# Reshaping an antibody against a Paenibacillus N-acetyltransferase

The starting design is an antibody Fv whose heavy and light chains both rest on an N-acetyltransferase from Paenibacillus. All structures here are computed, and every effect on binding is a prediction rather than a measurement.

Starting design: VH: QVQLVQSGAEVKKPGASVKVSCKASGYTFTDFNIHWVRQAPGQGLEWMGWIDPYNGITNFAQIFQGRVTLTRDTSISTAYMDLNRLKSDDTAVYYCARLRGAGVWGGEYGDDVWGAGTTVTVSS VL: DIQMTQSPSSLSASVGDRVTITCQASQDILKNLNWYQQQPGKAPKLLIYDATRLETGVPSRFSGSGSGTDFTFTISSLQPEDIGTYYCQQDYELYTFGGGTKLEIK

Target: MMRQIPLDDVQAVLELLALQTTAYLVEAGLIGYKDIPPLRDSPLTLRCSKETFTGYYVNDREEGREELAGAIAWEEKGTELTITRMMVHSRHFRQGIASALIRHALTTNPQAGRFVVSTGEANLPAVRLYEKFGFHRTGKRTIAPSIALVTFEKIRGIQ

The predicted pose of the binder on its target:
């Protein structure tokens, strides 16, 4: 189930970093560019982060313990919320985890009038997912030769 | 506080080269791209190129391709712009600027921190 | 290359006036448009990014609107400190500045 990840808990941070590395290596492969910022993190940079991290946990029936299968991170600035990270472990793909994480961010932040997220243009699964949730393209930025990020926004209708 | 400190004014002859430095402080240098922008006397702003200080990848405006080289030294948090085969119309103020959001994937954009500029005068 | 056409090239207005500056892109650039202020003798300062988003610490009298090819920058009530030159910049495909709008106070 979903709950906030405690960044002051060393074990929680190490588990988050392992998830983040696995998930963003998949994105790096899809877009053909390895030096993306989420792959530059360390335990220290995550512990010092000002982002809010929410984890999606599943039960490991063989060990009787919870496993972090996905996470979403955001930052707030006034009435604007930027989704800064969205990750699902590759062994948990196609279980609706990414959709649940996005829905959680949209529903638990009623004060936000505008949501923003970016992803690699060539990360078509992520692009389609954000469009499904009513995000629409507002920008594009080249980050390396032939490699671009696309930016999406969703407006709640009240600012 | 976040700042970019540029090297001093240069006077050059046509055909020479110039190297302008831009030292970053108050933030993690490798997390943000550095842009180079120039402004000829009485003219508007002209983008020259950018460098990602993490890996040294660069991109340039077409008119500068082959004349400009962008480099950095991460050990001293400093970016460099080299312009060769100088002409009199290269006389300008050269700015470095930091691109917002490079440290967080999908962040905000725009050049949020600027150096004070370096005047380069090219005259015979 | 994407060209940015900025209008007017200069204008003069009184304190308290509403000031409007326009910027037109040669192709659809979505909301990839930033606005900068350059006061005399100073480096540019970012005011607005992503066409409409106000930079931290920038007064609310400044605003931006538009998408696609047509963009507008507005100062709702001109103040004496707003003198300078204003530039739009596209960041959709590489980077291109508009020609600038020099703003003078009567």
């Amino acid at each position: 189930m979903m709950r906030q990840i405690p960044l002051d808990d060393v074990q929680a941070v190490l588990e988050l970093l392992a998830l983040q590395t696995t998930a963003y290596l998949v994105e790096a492969g899809l877009i053909g560019y390895k030096d993306i910022p989420p792959l530059r993190d360390s335990p220290l940079t995550l512990r010092c982060s000002k982002e809010t991290f929410t984890g999606y946990y599943v039960n490991d029936r063989e060990e009787g313990r919870e496993e972090l299968a996905g996470a979403i991170a955001w930052e707030e600035k006034g009435t604007e919320l930027t989704i800064t990270r969205m990750m699902v472990h590759s062994r948990h793909f196609r279980q609706g985890i990414a959709s649940a994480l996005i829905r959680h961010a949209l529903t638990t932040n009623p004060q936000a009038g505008r949501f923003v997220v970016s992803t690699g243009e060539a990360n078509l699964p992520a692009v389609r997912l954000y469009e499904k949730f009513g995000f629409h393209r507002t920008g594009k930025r080249t980050i390396a030769p032939s490699i671009a990020l696309v930016t999406f926004e969703k407006i709640r209708g009240i600012q | 506080q976040v700042q970019l400190v540029q090297s001093g004014a240069e006077v050059k002859k046509p055909g020479a080269s110039v190297k302008v430095s831009c030292k970053a402080s108050g933030y993690t240098f490798t997390d943000f791209n550095i842009h180079w922008v120039r402004q000829a006397p009485g003219q508007g702003l002209e983008w020259m190129g950018w460098i990602d200080p993490y890996n040294g990848i660069t991109n340039f405006a077409q008119i500068f391709q082959g004349r400009v080289t962008l480099t950095r030294d991460t050990s001293i948090s400093t970016a460099y712009m080299d312009l060769n085969r100088l002409k009199s119309d290269d006389t300008a103020v050269y700015y470095c600027a930091r691109l917002r959001g490079a440290g967080v994937w999908g962040g905000e954009y725009g050049d949020d921190v600027w150096g004070a500029g370096t005047t380069v005068t090219v005259s015979s | 290359d994407i060209q940015m056409t900025q209008s007017p090239s200069s204008l003069s207005a009184s304190v308290g006036d509403r000031v409007t500056i326009t910027c037109q892109a040669s192709q659809d650039i979505l909301k990839n448009l930033n606005w900068y202020q350059q006061q005399p003798g100073k480096a540019p300062k970012l005011l607005i990014y992503d066409a409409t988003r106000l930079e931290t610490g920038v007064p609310s009298r400044f605003s931006g609107s538009g998408s696609g090819t047509d963009f507008t920058f507005t100062i709702s009530s001109l103040q004496p400190e707003d003198i300078g030159t204003y530039y739009c910049q596209q960041d959709y495909e590489l980077y291109t500045f508009g020609g600038g709008t020099k703003l003078e106070i009567k």

Numbering is sequential along each chain. Antibody residues are marked heavy or light, and unmarked residues belong to the target.

Heavy W105, in CDR-H3, lies against I31, I36, P37, P38 and L149. CDR-H2 meets Y33, D35, R40 and I143, while the light chain follows the T138–K140 strand and reaches E80 and R114. Each round makes replacements in the template, the best design so far.

## 1. Heavy G103I / light N32S

Problem: Which is predicted to bind more tightly, the heavy G103I / light N32S variant or the starting design?

Solution: The variant, which becomes the template. Heavy G103 in CDR-H3 only grazes P37, whereas isoleucine makes a nonpolar contact with I143. In CDR-L1, light N32 touches G139 and hydrogen-bonds to the K140 backbone; serine instead pairs backbone to backbone with T138. Either replacement could account for the gain.

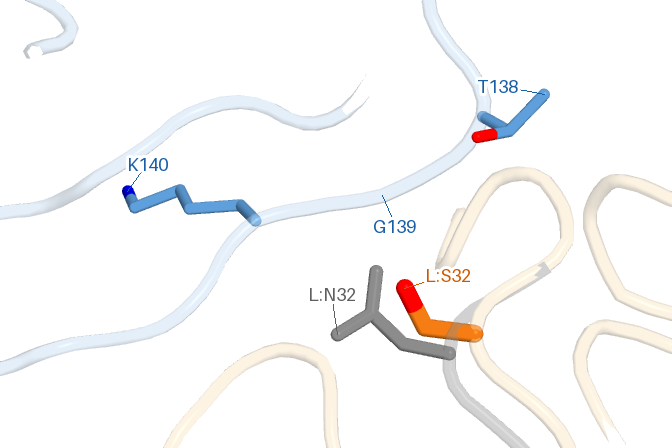
Light N32S near T138, G139 and K140, with the old side chain gray, the new one orange and target residues blue. Only one of the repeated predictions is pictured each time, with dashes for its possible hydrogen bonds; only those that persist from model to model count as bonds in the text.

## 2. Heavy I103V

Problem: Is the interaction likely to be reinforced by heavy I103V?

Solution: No, it is likely left as is, and the template keeps isoleucine. Valine, one carbon smaller, loses I143 and finds no lasting partner, which suggests that this particular contact contributes little.

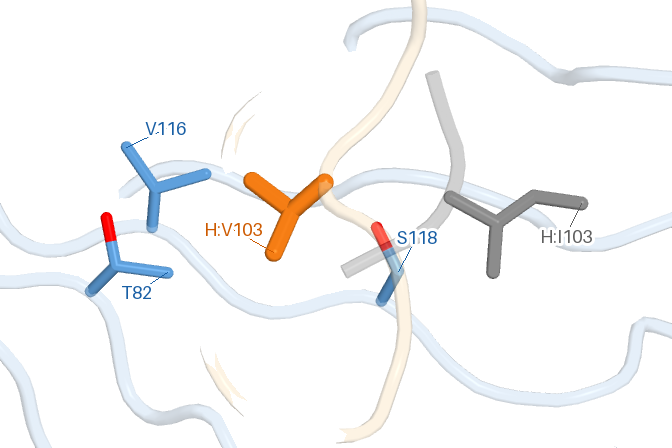
Heavy I103V near T82, V116 and S118, with the old binder overlaid on the new pose.

## 3. Heavy W105V / light D50N

Problem: What is heavy W105V / light D50N likely to do to binding?

Solution: Likely diminish it greatly, so the template stands. Heavy W105 spans a broad hydrophobic patch, while valine reaches only E27 and I36. In CDR-L2, light D50N trades a salt bridge with R114 for a hydrogen bond to E153. Both losses may matter.

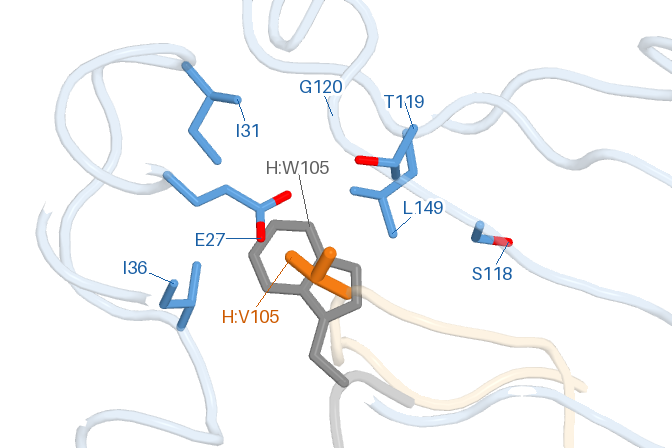
Heavy W105V among target residues including E27, I31, I36 and L149.

## 4. Heavy G107M

Problem: What happens to binding if we go with heavy G107M?

Solution: Predicted binding improves, and methionine joins the template. This CDR-H3 glycine merely skims E51, E75 and R85, but the flexible, nonpolar methionine settles against P37. Nearby, heavy V104 gains contact with S118 and heavy W105 a backbone hydrogen bond with T84, although light-chain hydrogen bonds to T138 and E80 disappear. The whole loop may be better seated.

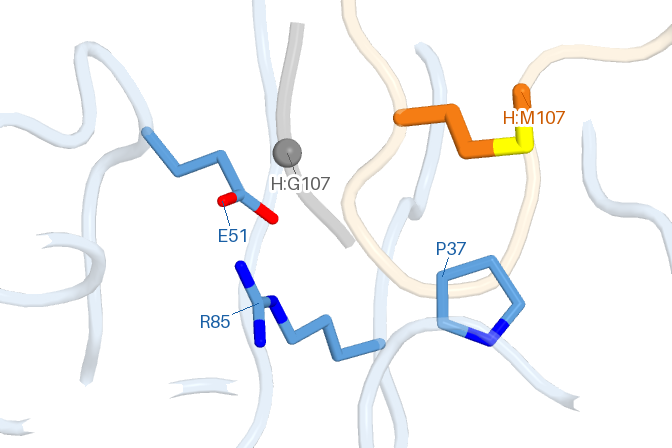
Heavy G107M with P37, E51 and R85.

## 5. Heavy G101Q / light L30G / light R53L

Problem: Compare heavy G101Q / light L30G / light R53L with the template: which is expected to hold the target more tightly?

Solution: The template, by a wide margin. Light L30 covers R137, T138 and G139, a contact that glycine nearly erases. Light position 53 still touches R114, and heavy position 101 still only brushes R141. Light S32 also loses a hydrogen bond to K140, and light D91 a salt bridge with R141. A loosened grip on this strand is a plausible cause, though no replacement is tested alone.

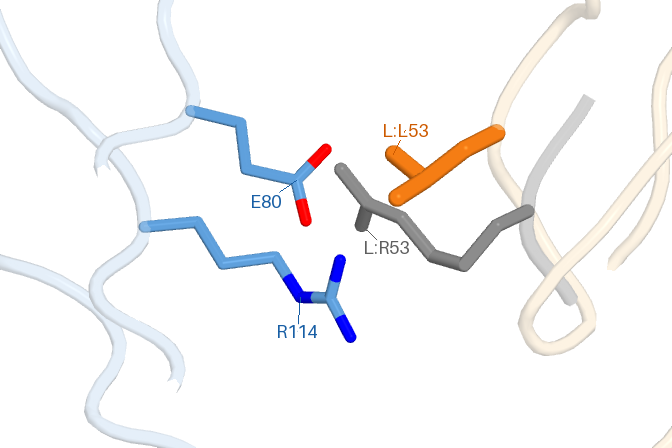
Light R53L beside E80 and R114.

## 6. Heavy W105H

Problem: Is heavy W105H likely to reinforce the interaction?

Solution: No, it likely undermines it severely, and tryptophan stays. In the template it contacts Y24, E27, I31, I36, P37, P38, I143 and L149, with hydrogen bonds to E27 and the T84 backbone. Histidine keeps only glancing contacts. Although aromatic, it is probably too small and polar for this site.

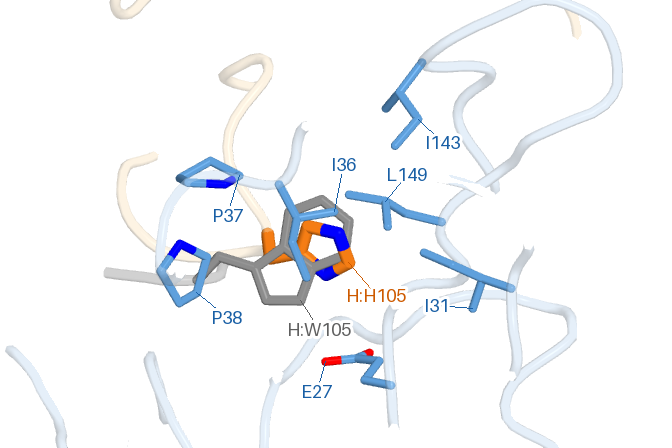
Heavy W105H amid E27, I31, I36, P37, P38, I143 and L149.

## 7. Heavy A102V

Problem: What is the likely effect of heavy A102V on binding?

Solution: It likely enhances it, and valine is carried forward. Alanine, in CDR-H3, scarcely reaches S118, R141, L149 and T151. Valine presses against R141 and L149, its two extra methyl groups apparently filling a gap. Heavy R100 also gains a backbone hydrogen bond to R141.

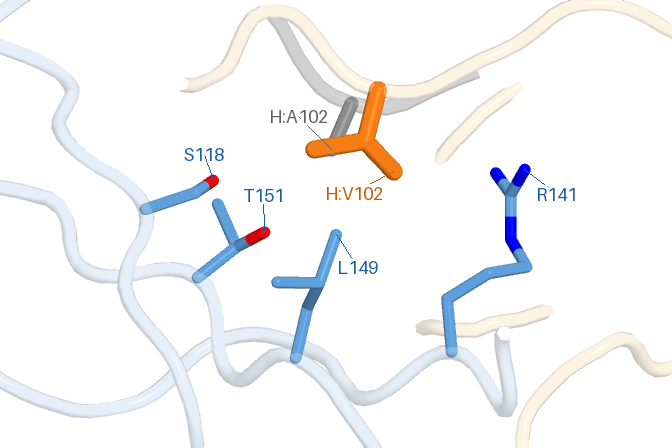
Heavy A102V with S118, R141, L149 and T151.

## 8. Heavy T58A

Problem: What happens to binding with heavy T58A?

Solution: It is predicted to weaken, so the template is unchanged. This CDR-H2 threonine has only a faint contact with P145, which alanine loses. Elsewhere, heavy W50 shifts from A144 to T142 and heavy V102 leaves L149, so the cost may be indirect.

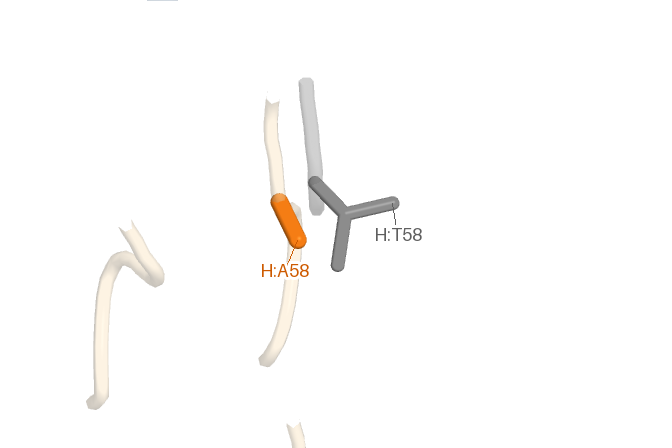
Heavy T58A, with no target residue close enough to draw.

## 9. Heavy Y54W / light D91W / light Y92D

Problem: Which has the tighter predicted binding, heavy Y54W / light D91W / light Y92D or the template?

Solution: The template, by far. In CDR-L3, light D91W touches G139 and R141 but gives up the salt bridge to R141, and light Y92D loses most of its contact with K140. Heavy Y54W stays on R40 and hydrogen-bonds to D35. The light-chain losses seem the likelier cause, but the effects cannot be separated.

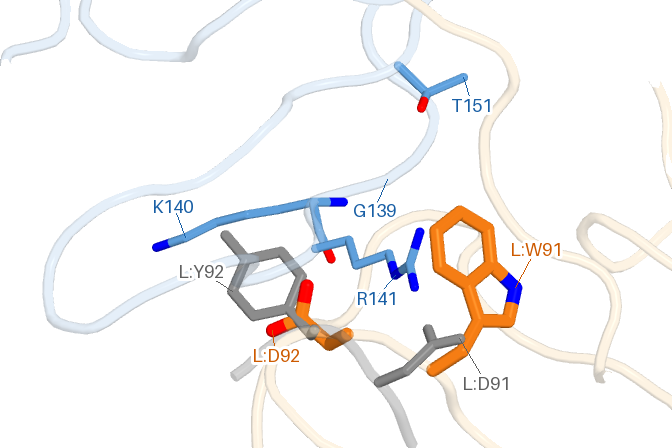
Light D91W / light Y92D near G139, K140, R141 and T151.

## 10. Light R53W

Problem: Is the interaction likely to be strengthened by light R53W?

Solution: No, it is likely undermined, and arginine remains. In CDR-L2, light R53 forms a salt bridge with E80 despite lying near the positive R114. Tryptophan rests on R114 and I155 and hydrogen-bonds to E153. These gains apparently fail to offset the lost bridge and contacts lost elsewhere with D35, G139 and A144.

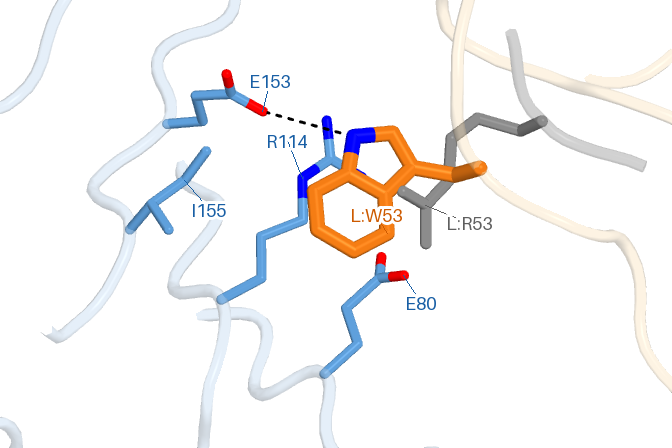
Light R53W with E80, R114, E153 and I155.

## 11. Heavy V102D / heavy W105A / light S32Y

Problem: What is heavy V102D / heavy W105A / light S32Y likely to do to binding?

Solution: Likely diminish it sharply, so none is kept. The variant cannot be placed reliably on the target, leaving its contacts unknown. Chemistry suggests several hazards: removing the large ring of heavy W105, putting a charge beside L149, and crowding the spot where light S32 hydrogen-bonds to K140.

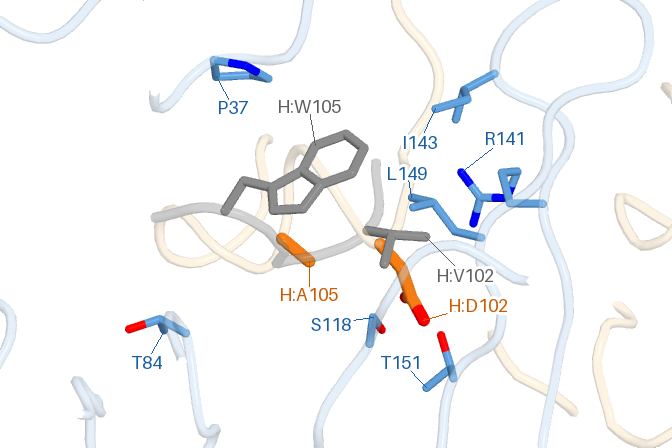
Heavy W105A / heavy V102D overlaid on the earlier design's pose, near P37, T84, R141, I143 and L149.

## 12. Heavy G106E

Problem: What happens to binding if we try heavy G106E?

Solution: Modelled binding gets much weaker, and the template keeps glycine. Heavy G106 forms a backbone-to-backbone hydrogen bond with T84, whereas glutamate makes no stable contact. Heavy V102 also loses R141, and heavy W105 loses I31. The loop may need glycine's small size or backbone freedom here.

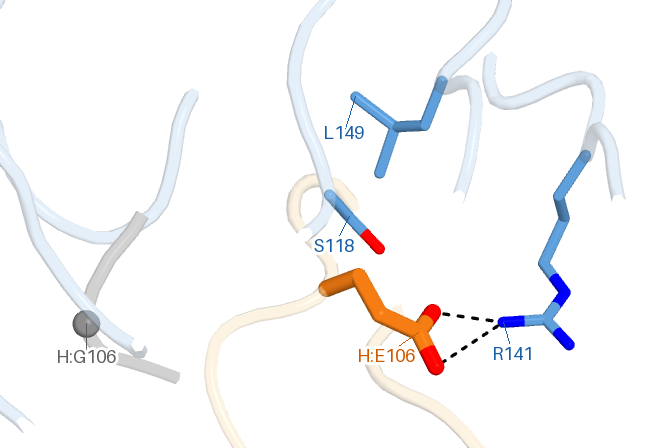
Heavy G106E near S118, R141 and L149, with the old binder overlaid on the new pose.

## 13. Heavy T58A / heavy L99F / heavy Y109D

Problem: Compare heavy T58A / heavy L99F / heavy Y109D with the template: which is predicted to bind more tightly?

Solution: The variant, and all three replacements are kept. Heavy position 58 still grazes P145, heavy position 99 has no consistent target contact before or after, and heavy Y109D loses a hydrogen bond to K77. These contacts do not explain the gain. Heavy T58A is unfavorable alone in round 8, so its companions may outweigh or alter its effect.

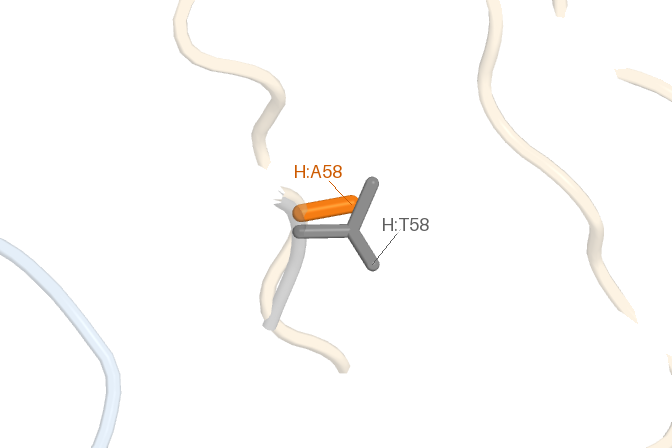
Heavy T58A, with no target residue within drawing range.

## 14. Light D91E

Problem: Is light D91E likely to reinforce the interaction?

Solution: No, it likely leaves it about the same, and aspartate stays. Glutamate loses the close packing against R141 but preserves the salt bridge, suggesting that charge matters more here than length.

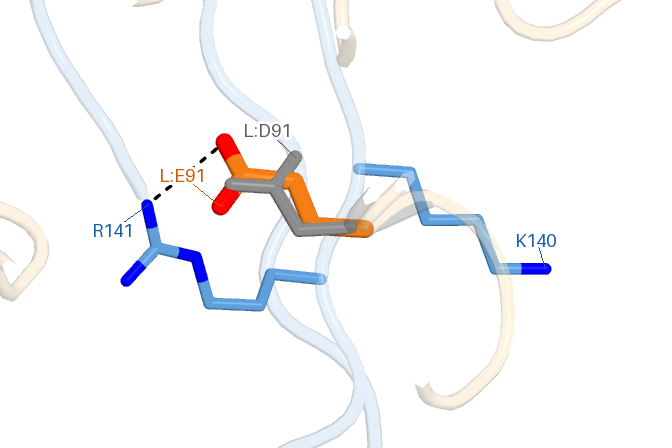
Light D91E beside K140 and R141.

## What the target wants

The best design comes from round 13 and is predicted to bind far better than the start, with a confidently modelled interface. It carries heavy T58A/L99F/A102V/G103I/G107M/Y109D and light N32S.

Final design: VH: QVQLVQSGAEVKKPGASVKVSCKASGYTFTDFNIHWVRQAPGQGLEWMGWIDPYNGIANFAQIFQGRVTLTRDTSISTAYMDLNRLKSDDTAVYYCARFRGVIVWGMEDGDDVWGAGTTVTVSS VL: DIQMTQSPSSLSASVGDRVTITCQASQDILKSLNWYQQQPGKAPKLLIYDATRLETGVPSRFSGSGSGTDFTFTISSLQPEDIGTYYCQQDYELYTFGGGTKLEIK

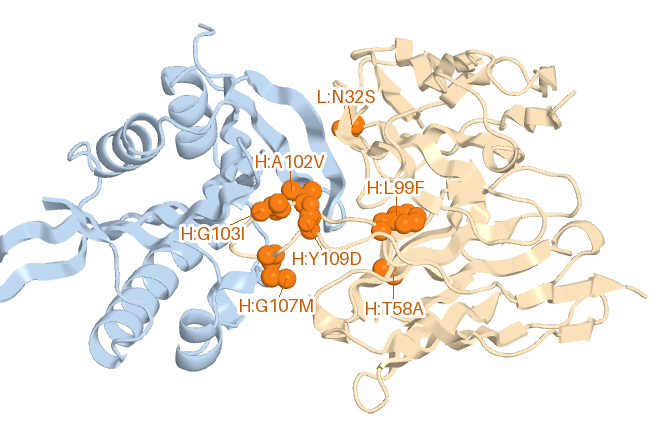
The final complex, with the target pale blue, the binder pale orange and side chains that differ from the start as orange spheres.

The predictions favor a largely hydrophobic CDR-H3 built around heavy W105, whose ring spans the patch that includes I31, I36, P37 and L149. Around it they favor heavy V102 against R141 and L149, heavy M107 on P37, and heavy G106 pairing with the T84 backbone. Heavy position 103 accepts isoleucine or valine, while CDR-H2 maintains contacts with Y33, D35 and R40.

On the light chain, they favor arginine at position 53 near E80 and, less certainly, an acid at 91 facing R141, with leucine at 30 and tyrosine at 92 covering the R137–K140 strand. They argue against shrinking heavy W105, putting glutamate at heavy position 106, or giving up the light chain's salt bridges for aromatic bulk.